# A helical minibinder against a TCA17-like protein

The starting design is a 72-residue, four-helix minibinder that lies across a largely helical face of its target, a TCA17-like protein from Saccharomycetaceae.

Target: MSLVPCFVSLIDELDKPILIYVPNETENELNDVLKYNVLSNISLDYFESPLITWTSLDTKPLLKSIFQLEGVSVFGMLIKQTGLKIVIGFAQNTLNGGDDELKEIDQIFESVRKIYVRVKCNPLIANGDEISTVESLERKFDELFTSTEVEL

Starting design: SRRERYLAAYGGLTMSRRARRLLEALIEFQDGEISAKELLRVLQRYGLTIPQFQAVKVRIEAEEEARAARNN

Backbone model:
Amino acid sequence: MSLVPCFVSLIDELDKPILIYVPNETENELNDVLKYNVLSNISLDYFESPLITWTSLDTKPLLKSIFQLEGVSVFGMLIKQTGLKIVIGFAQNTLNGGDDELKEIDQIFESVRKIYVRVKCNPLIANGDEISTVESLERKFDELFTSTEVEL
Amino acid sequence: SRRERYLAAYGGLTMSRRARRLLEALIEFQDGEISAKELLRVLQRYGLTIPQFQAVKVRIEAEEEARAARNN
């Protein structure tokens, strides 16, 4: 996997942010982290728009390009069954427009969704324990996005 | 015209009051009209989780302390 997002945002069915994950956050400029938080929050309008179709006829979640702003291309996916919203941003200079780009982005969304489900279904995390949920998500996202075995 | 570019990039949707205020705050922050602390305060008003805000707040306070030390 060669494409790395600049942020991953998970938002619950009540439009409350669960987590905004920034790969290598300590190495990122504070200005960029704040920008990613704004981009994630303004994307919520898209999930409530009647003009956007978020599921296919067979109820499969659809990957949507939402907007491009401040050098970031933002994509979204709505899991209608649970109301989970996934928002992922990519620096525009990392997107090459190749034929496999959307496939790579879709695979990243699927990996993020699977991680979320594993954490939510973990019996060692108490229901409603937001701190433990966030810590587990961050750890698993670190494993996904910052442990690149191919580049070793 | 920066505001107009942001509204055009927003994709033609009716912008909620929340989104408009966040985008305006981001513009002001990037123009240097408000501080990172002020932008964080706007973000806290509209929905970041407390654990995430604590990490960002610590970074902002550390940068402000370091800047003040250099100016003394």

At one end, binder Y10, S16 and R18 gather around target D45. In the middle, binder L22, L26, F29, L39 and L43 cover the target helix bearing L34, V38 and I42. The binder's fourth helix runs from the target's I18–I20 strand to its L30.

All structures and outcomes here are computed, and none has been checked by experiment. Each round edits the baseline, meaning the best design so far, and all edits are to the binder.

## The central helices and their flanks

Round 1 makes Y6T, L26N, L40N and Y46F, which would seem to leave predicted affinity far lower. In the baseline, binder Y6 rests on target L69 and hydrogen-bonds to E70, while binder L26 covers target K35 and V38. Small polar replacements plausibly give up that packing, but the variant cannot be placed reliably.

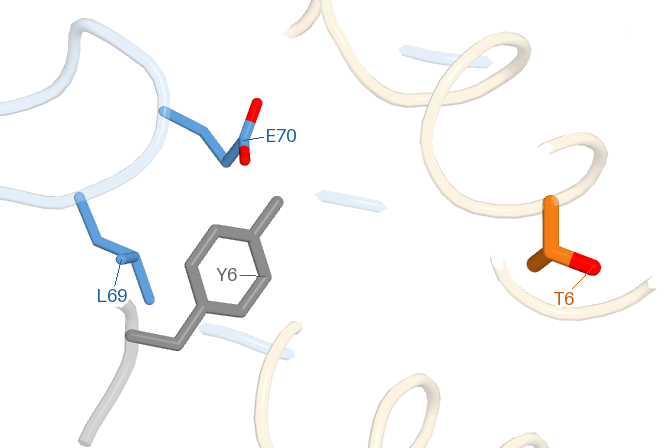
Y6T near target L69 and E70, with the variant laid onto the earlier pose (old side chain gray, new orange, target blue). The close-ups each come from a single predicted structure, whose polar contacts are dashed; some don't hold up in repeat predictions, and the text doesn't count them.

Round 2, on S16R, L26Y, R59V and E63A: predicted binding is much looser. These replace binder S16, which hydrogen-bonds to target D45, the central L26, and binder R59 and E63, which lie against target L30. Valine also cannot make arginine's hydrogen bonds to the target backbone at E25 and N28. With no trustworthy pose, the cause stays open.

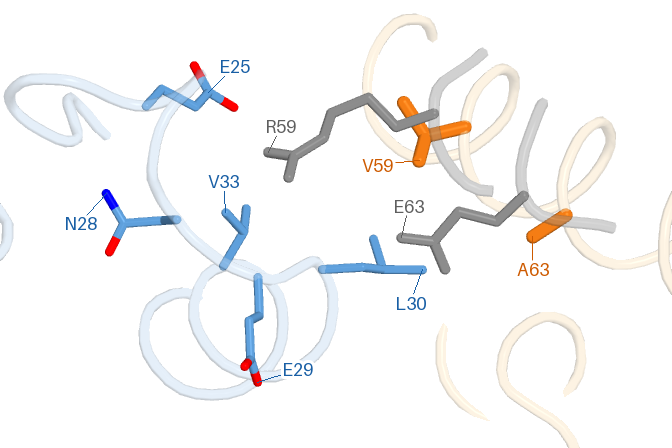
R59V and E63A near target E25, N28 and L30.

Round 3 sets Y6K, T14V, F29L and L43A against the baseline, and the better predicted binder is the baseline, by far. Binder F29 normally meets target N31 and L34, and binder L43 meets target N37 and V38. Shrinking both may hollow out the interface, though the variant's placement is too uncertain to tell.

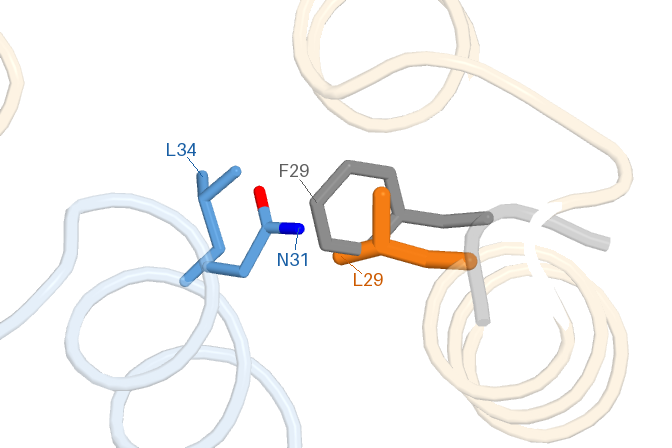
F29L beside target N31 and L34.

## Around helices 3 and 4

In round 4, T49P and V56L appear to raise predicted affinity, and both are carried forward. Binder V56 only grazes the target, whereas the longer leucine settles against hydrophobic target L34. Proline keeps little of the threonine's contact with target P17 and I18, but neighboring binder L48 gains target P17, L44 and a backbone hydrogen bond to N41. Either edit could be responsible.

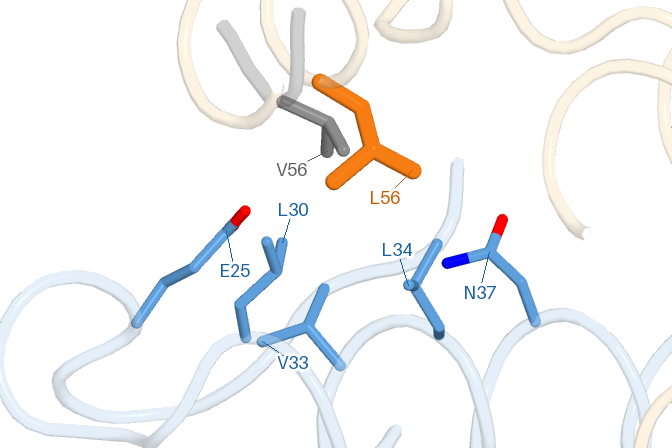
V56L among target L30, V33 and L34.

Round 5, on R5L and L43I: modelled binding is much like the baseline's, so neither is kept. Binder position 5 loses its salt bridge to target E70, and isoleucine at 43 holds target V38 but lets go of N37. Those lost contacts look dispensable here.

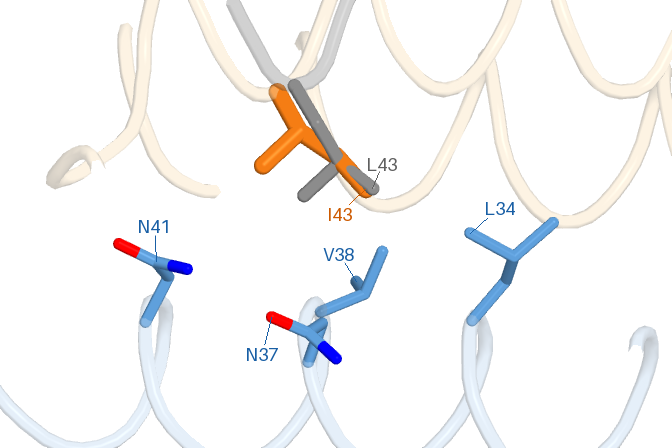
L43I beside target N37 and V38.

Round 6 compares L22F, L23M, L48I and P49E with the baseline, and the prediction strongly favors the baseline. The replaced leucines contact target I42, L69, P17 and L44. Reshaping them together may spoil the fit, but there is no dependable pose to inspect.

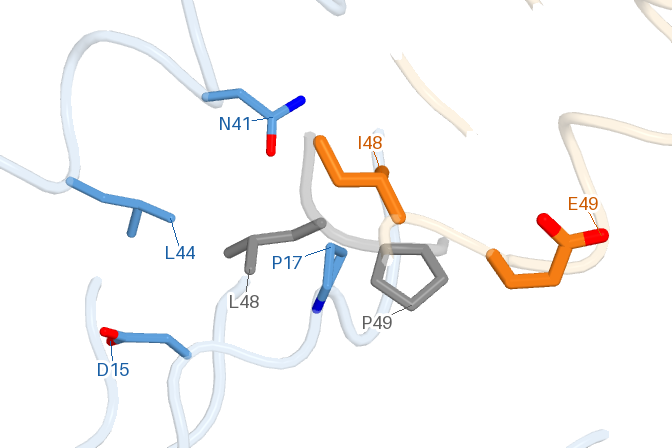
L48I and P49E near target D15, P17, N41 and L44.

## The first loop, helix 2 and helix 4

Round 7 brings L13F, L22V, L43M and P51D, which seem to lower predicted affinity. Phenylalanine broadens contact around target Y46, methionine keeps the old partners, and valine shifts from target I42 to V38 and N41. Aspartate loses the proline's contacts with target I18, E130 and V134, and its charge may suit that acidic area poorly.

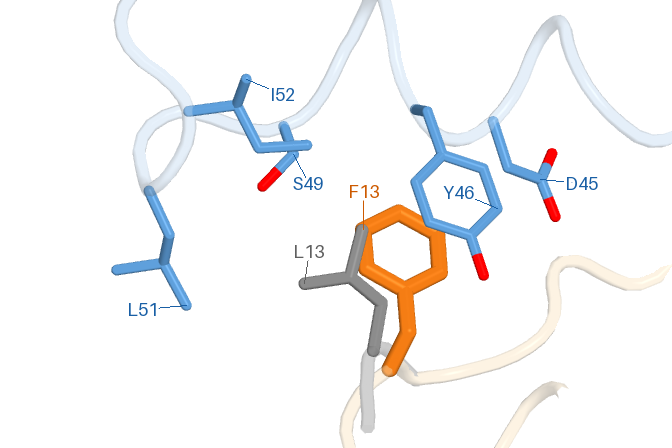
L13F near target D45, Y46 and S49.

Round 8, on L22Q and Q52H: predicted binding is about the same, and the baseline stays. Binder Q22 trades contact with target I42 for a hydrogen bond to N41. Binder H52 bonds to target N37 instead of E138 and the I20 backbone. The exchanges may roughly cancel.

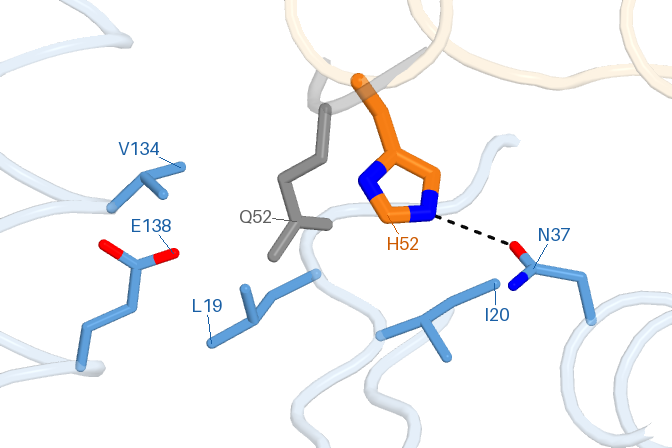
Q52H among target I20, N37 and E138.

Round 9 tests L13Y alone, and neither it nor the baseline is the clearly better predicted binder. The tyrosine leans on target L51 where leucine leans on target Y46, apparently an even trade. Leucine stays.

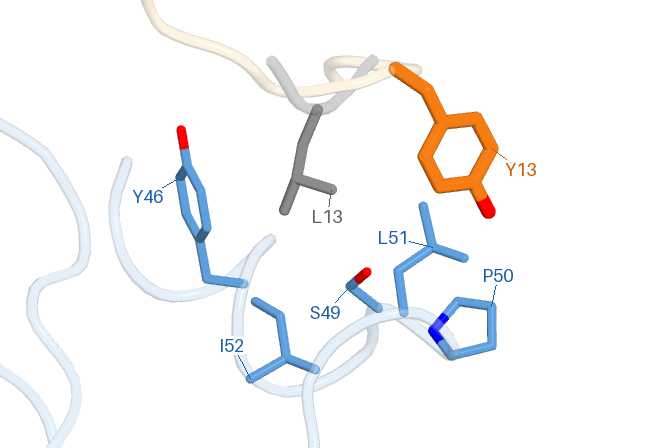
L13Y near target Y46 and L51.

In round 10, I60A seems to leave predicted affinity where it was, and is not adopted. Isoleucine touches target L30 and L34, while alanine merely brushes L30. Binder L40 picks up target L34, which may compensate.

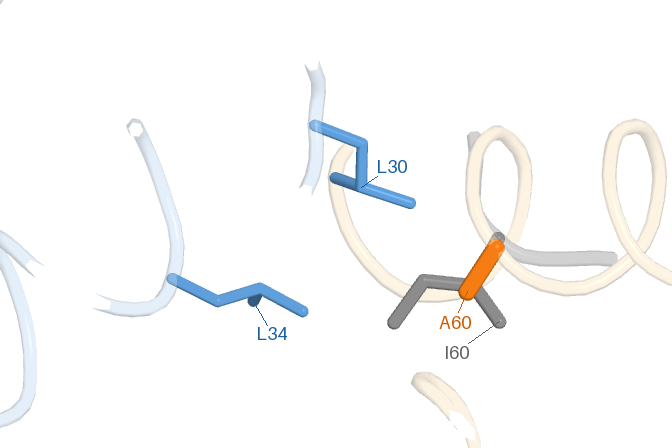
I60A beside target L30 and L34.

## The target's acidic patches

Round 11, on P51R: predicted binding is tighter, and this becomes the baseline. Arginine gives up target I18 and E130, keeps V134 and forms a salt bridge with E138. A long cationic side chain plausibly suits this glutamate-rich helix. The edit is isolated, though part of its effect may be indirect, since binder R18 also regains a salt bridge to target D45 that it lost in round 4.

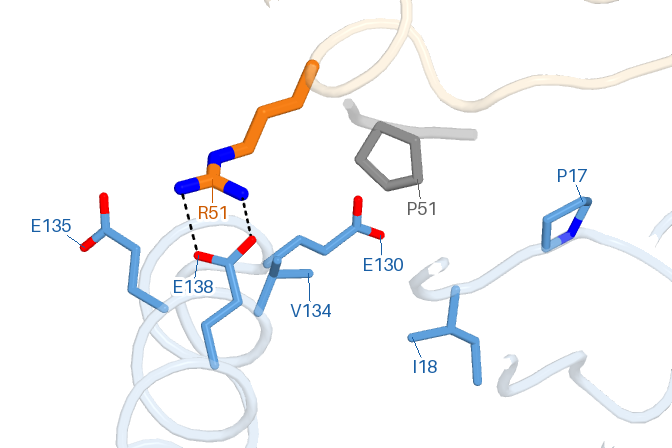
P51R near target V134, E135 and E138.

Round 12 weighs Q30Y and Q52S against that baseline, and the baseline is the better predicted binder. Tyrosine still touches target E70 but lacks the glutamine's hydrogen bond. Serine seems too short to reach target L19 and I20 as binder Q52 does. Binder R18 also loses its bridge to target D45.

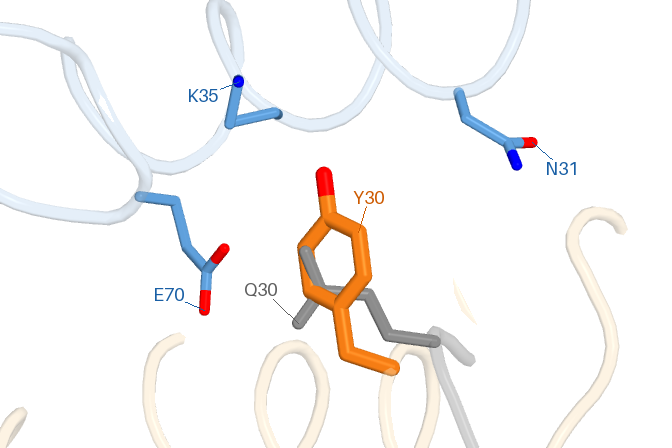
Q30Y near target K35 and E70.

Round 13 makes A9G, R18M, R59V and E63R, which appear to cut predicted affinity sharply. Glycine loses a backbone hydrogen bond to target Y46. Methionine retains target L44 but none of arginine's polar links to target N41 and D45. Binder positions 59 and 63 both disengage from the region around target L30. Both ends of the interface suffer, so no single edit takes the blame.

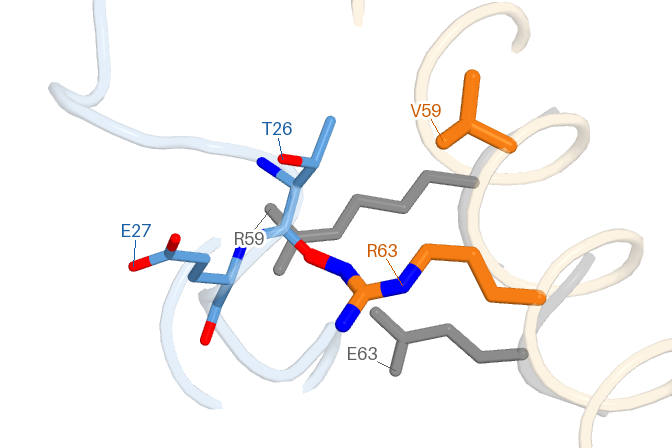
R59V and E63R near target T26 and E27, with the old binder laid onto the new pose.

Round 14, on R5E and S16E: modelled binding is far looser. Binder R5 has only a glancing contact to lose. At binder position 16, a hydroxyl bonded to target D45 becomes a carboxylate beside it, and binder R18 loses its salt bridge there. Charge repulsion is the likeliest explanation, even though the backbone hydrogen bond survives.

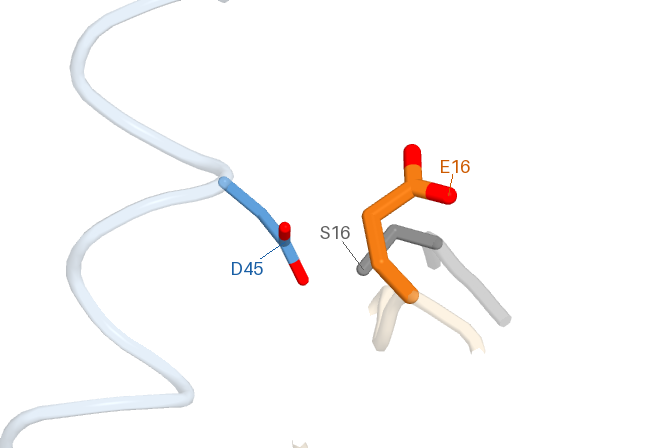
S16E beside target D45.

## The binder's loops and neighboring helices

Round 15 compares L13V, A19S, L48I and I50E with the baseline, and the better predicted binder is the variant, so all four carry forward. Binder S19 keeps target I42 and adds a hydrogen bond to D45, which binder V13 now touches too. Binder I48 sits more firmly on target N37, and binder G47 gains a backbone bond to target N41. Position 50 has no lasting contact before or after. Better coverage of target D45 may help, but is not isolated.

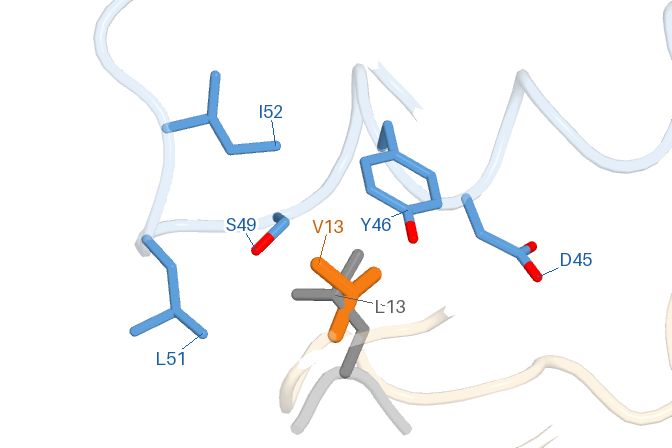
L13V near target D45, Y46 and S49.

In round 16, Y6W, A9G, A36Q and P49V would seem to leave predicted affinity lower. Tryptophan loses the hydrogen bond to target E70, and glycine again loses the one to target Y46. Binder P49 by now spans target P17 through I20, whereas valine reaches only P17 and I18. New contacts from binder Q36 to target L30, N31 and L34 apparently do not make up the difference.

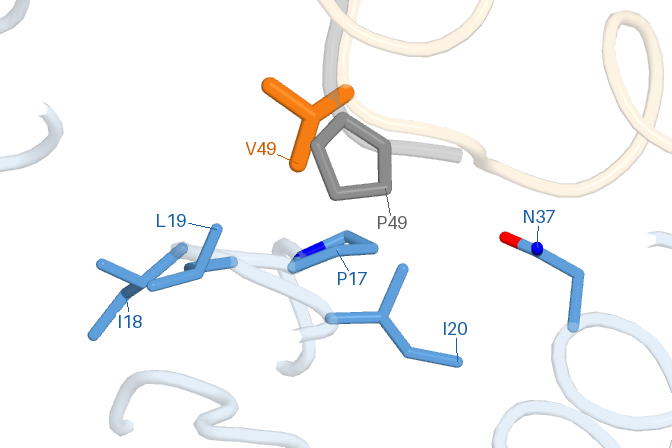
P49V along target P17, I18, L19 and I20.

Round 17, on I60L: predicted binding is looser. Both isomers touch target L30, so the local contacts do not explain it. Elsewhere, binder F29 loses target L34, and binder R18 and Y46 lose hydrogen bonds to target N41. Since alanine is tolerated here on an earlier baseline, leucine's shape may be nudging the pose.

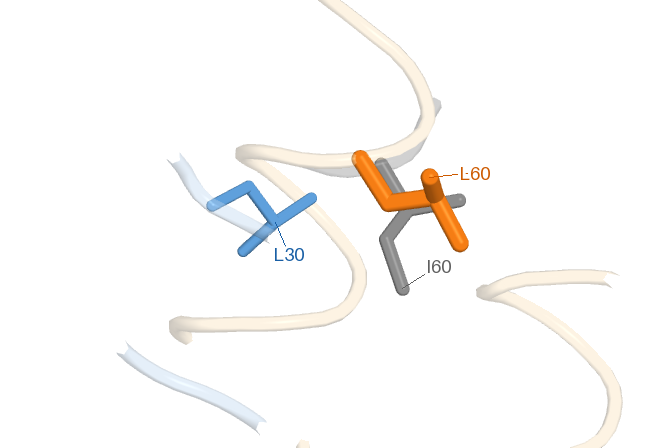
I60L beside target L30.

Round 18 sets L22I, Q30R, G47S and P49Y against the baseline, which is by far the better predicted binder. Binder I22 adds target V38, and binder S47 still bonds to target N41. Arginine gains a salt bridge to target E70 but sits near the like charge of target K35. Tyrosine keeps only target P17, leaving the adjoining strand. Either of the last two changes could be costly.

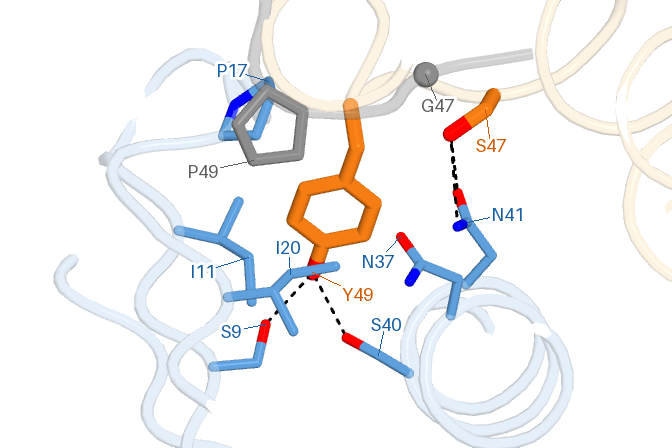
P49Y and G47S near target P17, I20 and N41.

Round 19 makes Y10T and S16N, which appear to reduce predicted affinity. Asparagine preserves serine's hydrogen bonding to target D45. Threonine keeps a backbone bond to target Y46, but loses the tyrosine's ring packing and its hydrogen bonds to target D45 and the I42 backbone. That makes Y10T the likelier cause.

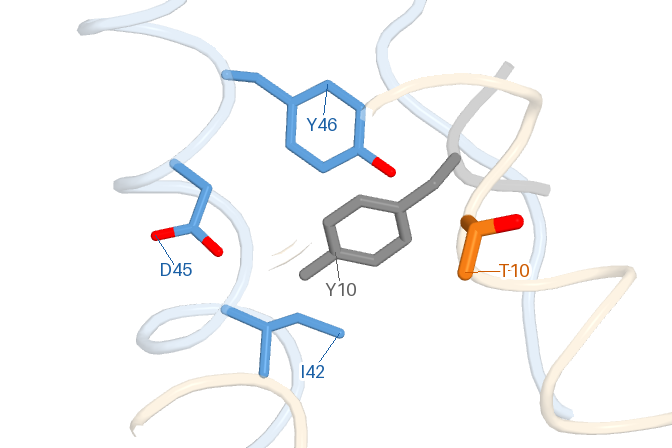
Y10T near target I42, D45 and Y46.

## What this target wants from a binder

The best design overall comes from round 15. It carries L13V, A19S, L48I, T49P, I50E, P51R and V56L, and is predicted to bind far better than the start, with a confidently modelled interface.

Final design: SRRERYLAAYGGVTMSRRSRRLLEALIEFQDGEISAKELLRVLQRYGIPERQFQALKVRIEAEEEARAARNN

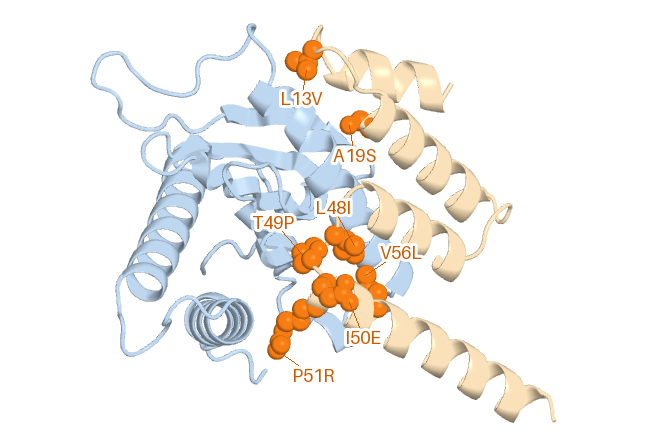
The final complex, with the target pale blue, the binder pale orange and side chains that differ from the start as orange spheres.

The predictions favor a hydrophobic center with polar anchors around it. Binder L26, F29, L39 and L43 cover the target helix around L34 and V38, with binder L56 alongside. Target D45 is best surrounded by hydrogen-bond donors and positive charge, supplied by binder Y10, S16, R18 and S19. Binder Y6 and Q30 offer neutral hydrogen-bond partners to target E70.

Along the binder's fourth helix and the loop before it, the favored set is proline at 49 and glutamine at 52 against the target strand, arginine at 51 facing target E135 and E138, and arginine at 59 reaching the target backbone. Only P51R is shown to help on its own.

Binder positions 13, 22 and 43 tolerate some substitution. The predictions argue against leucine at 60 and, from combined edits, against acidic residues at 16 or 51, glycine at 9, a bulky ring at 49, and replacing anchors such as Y10, Q52 and R59 with side chains too short to reach their partners.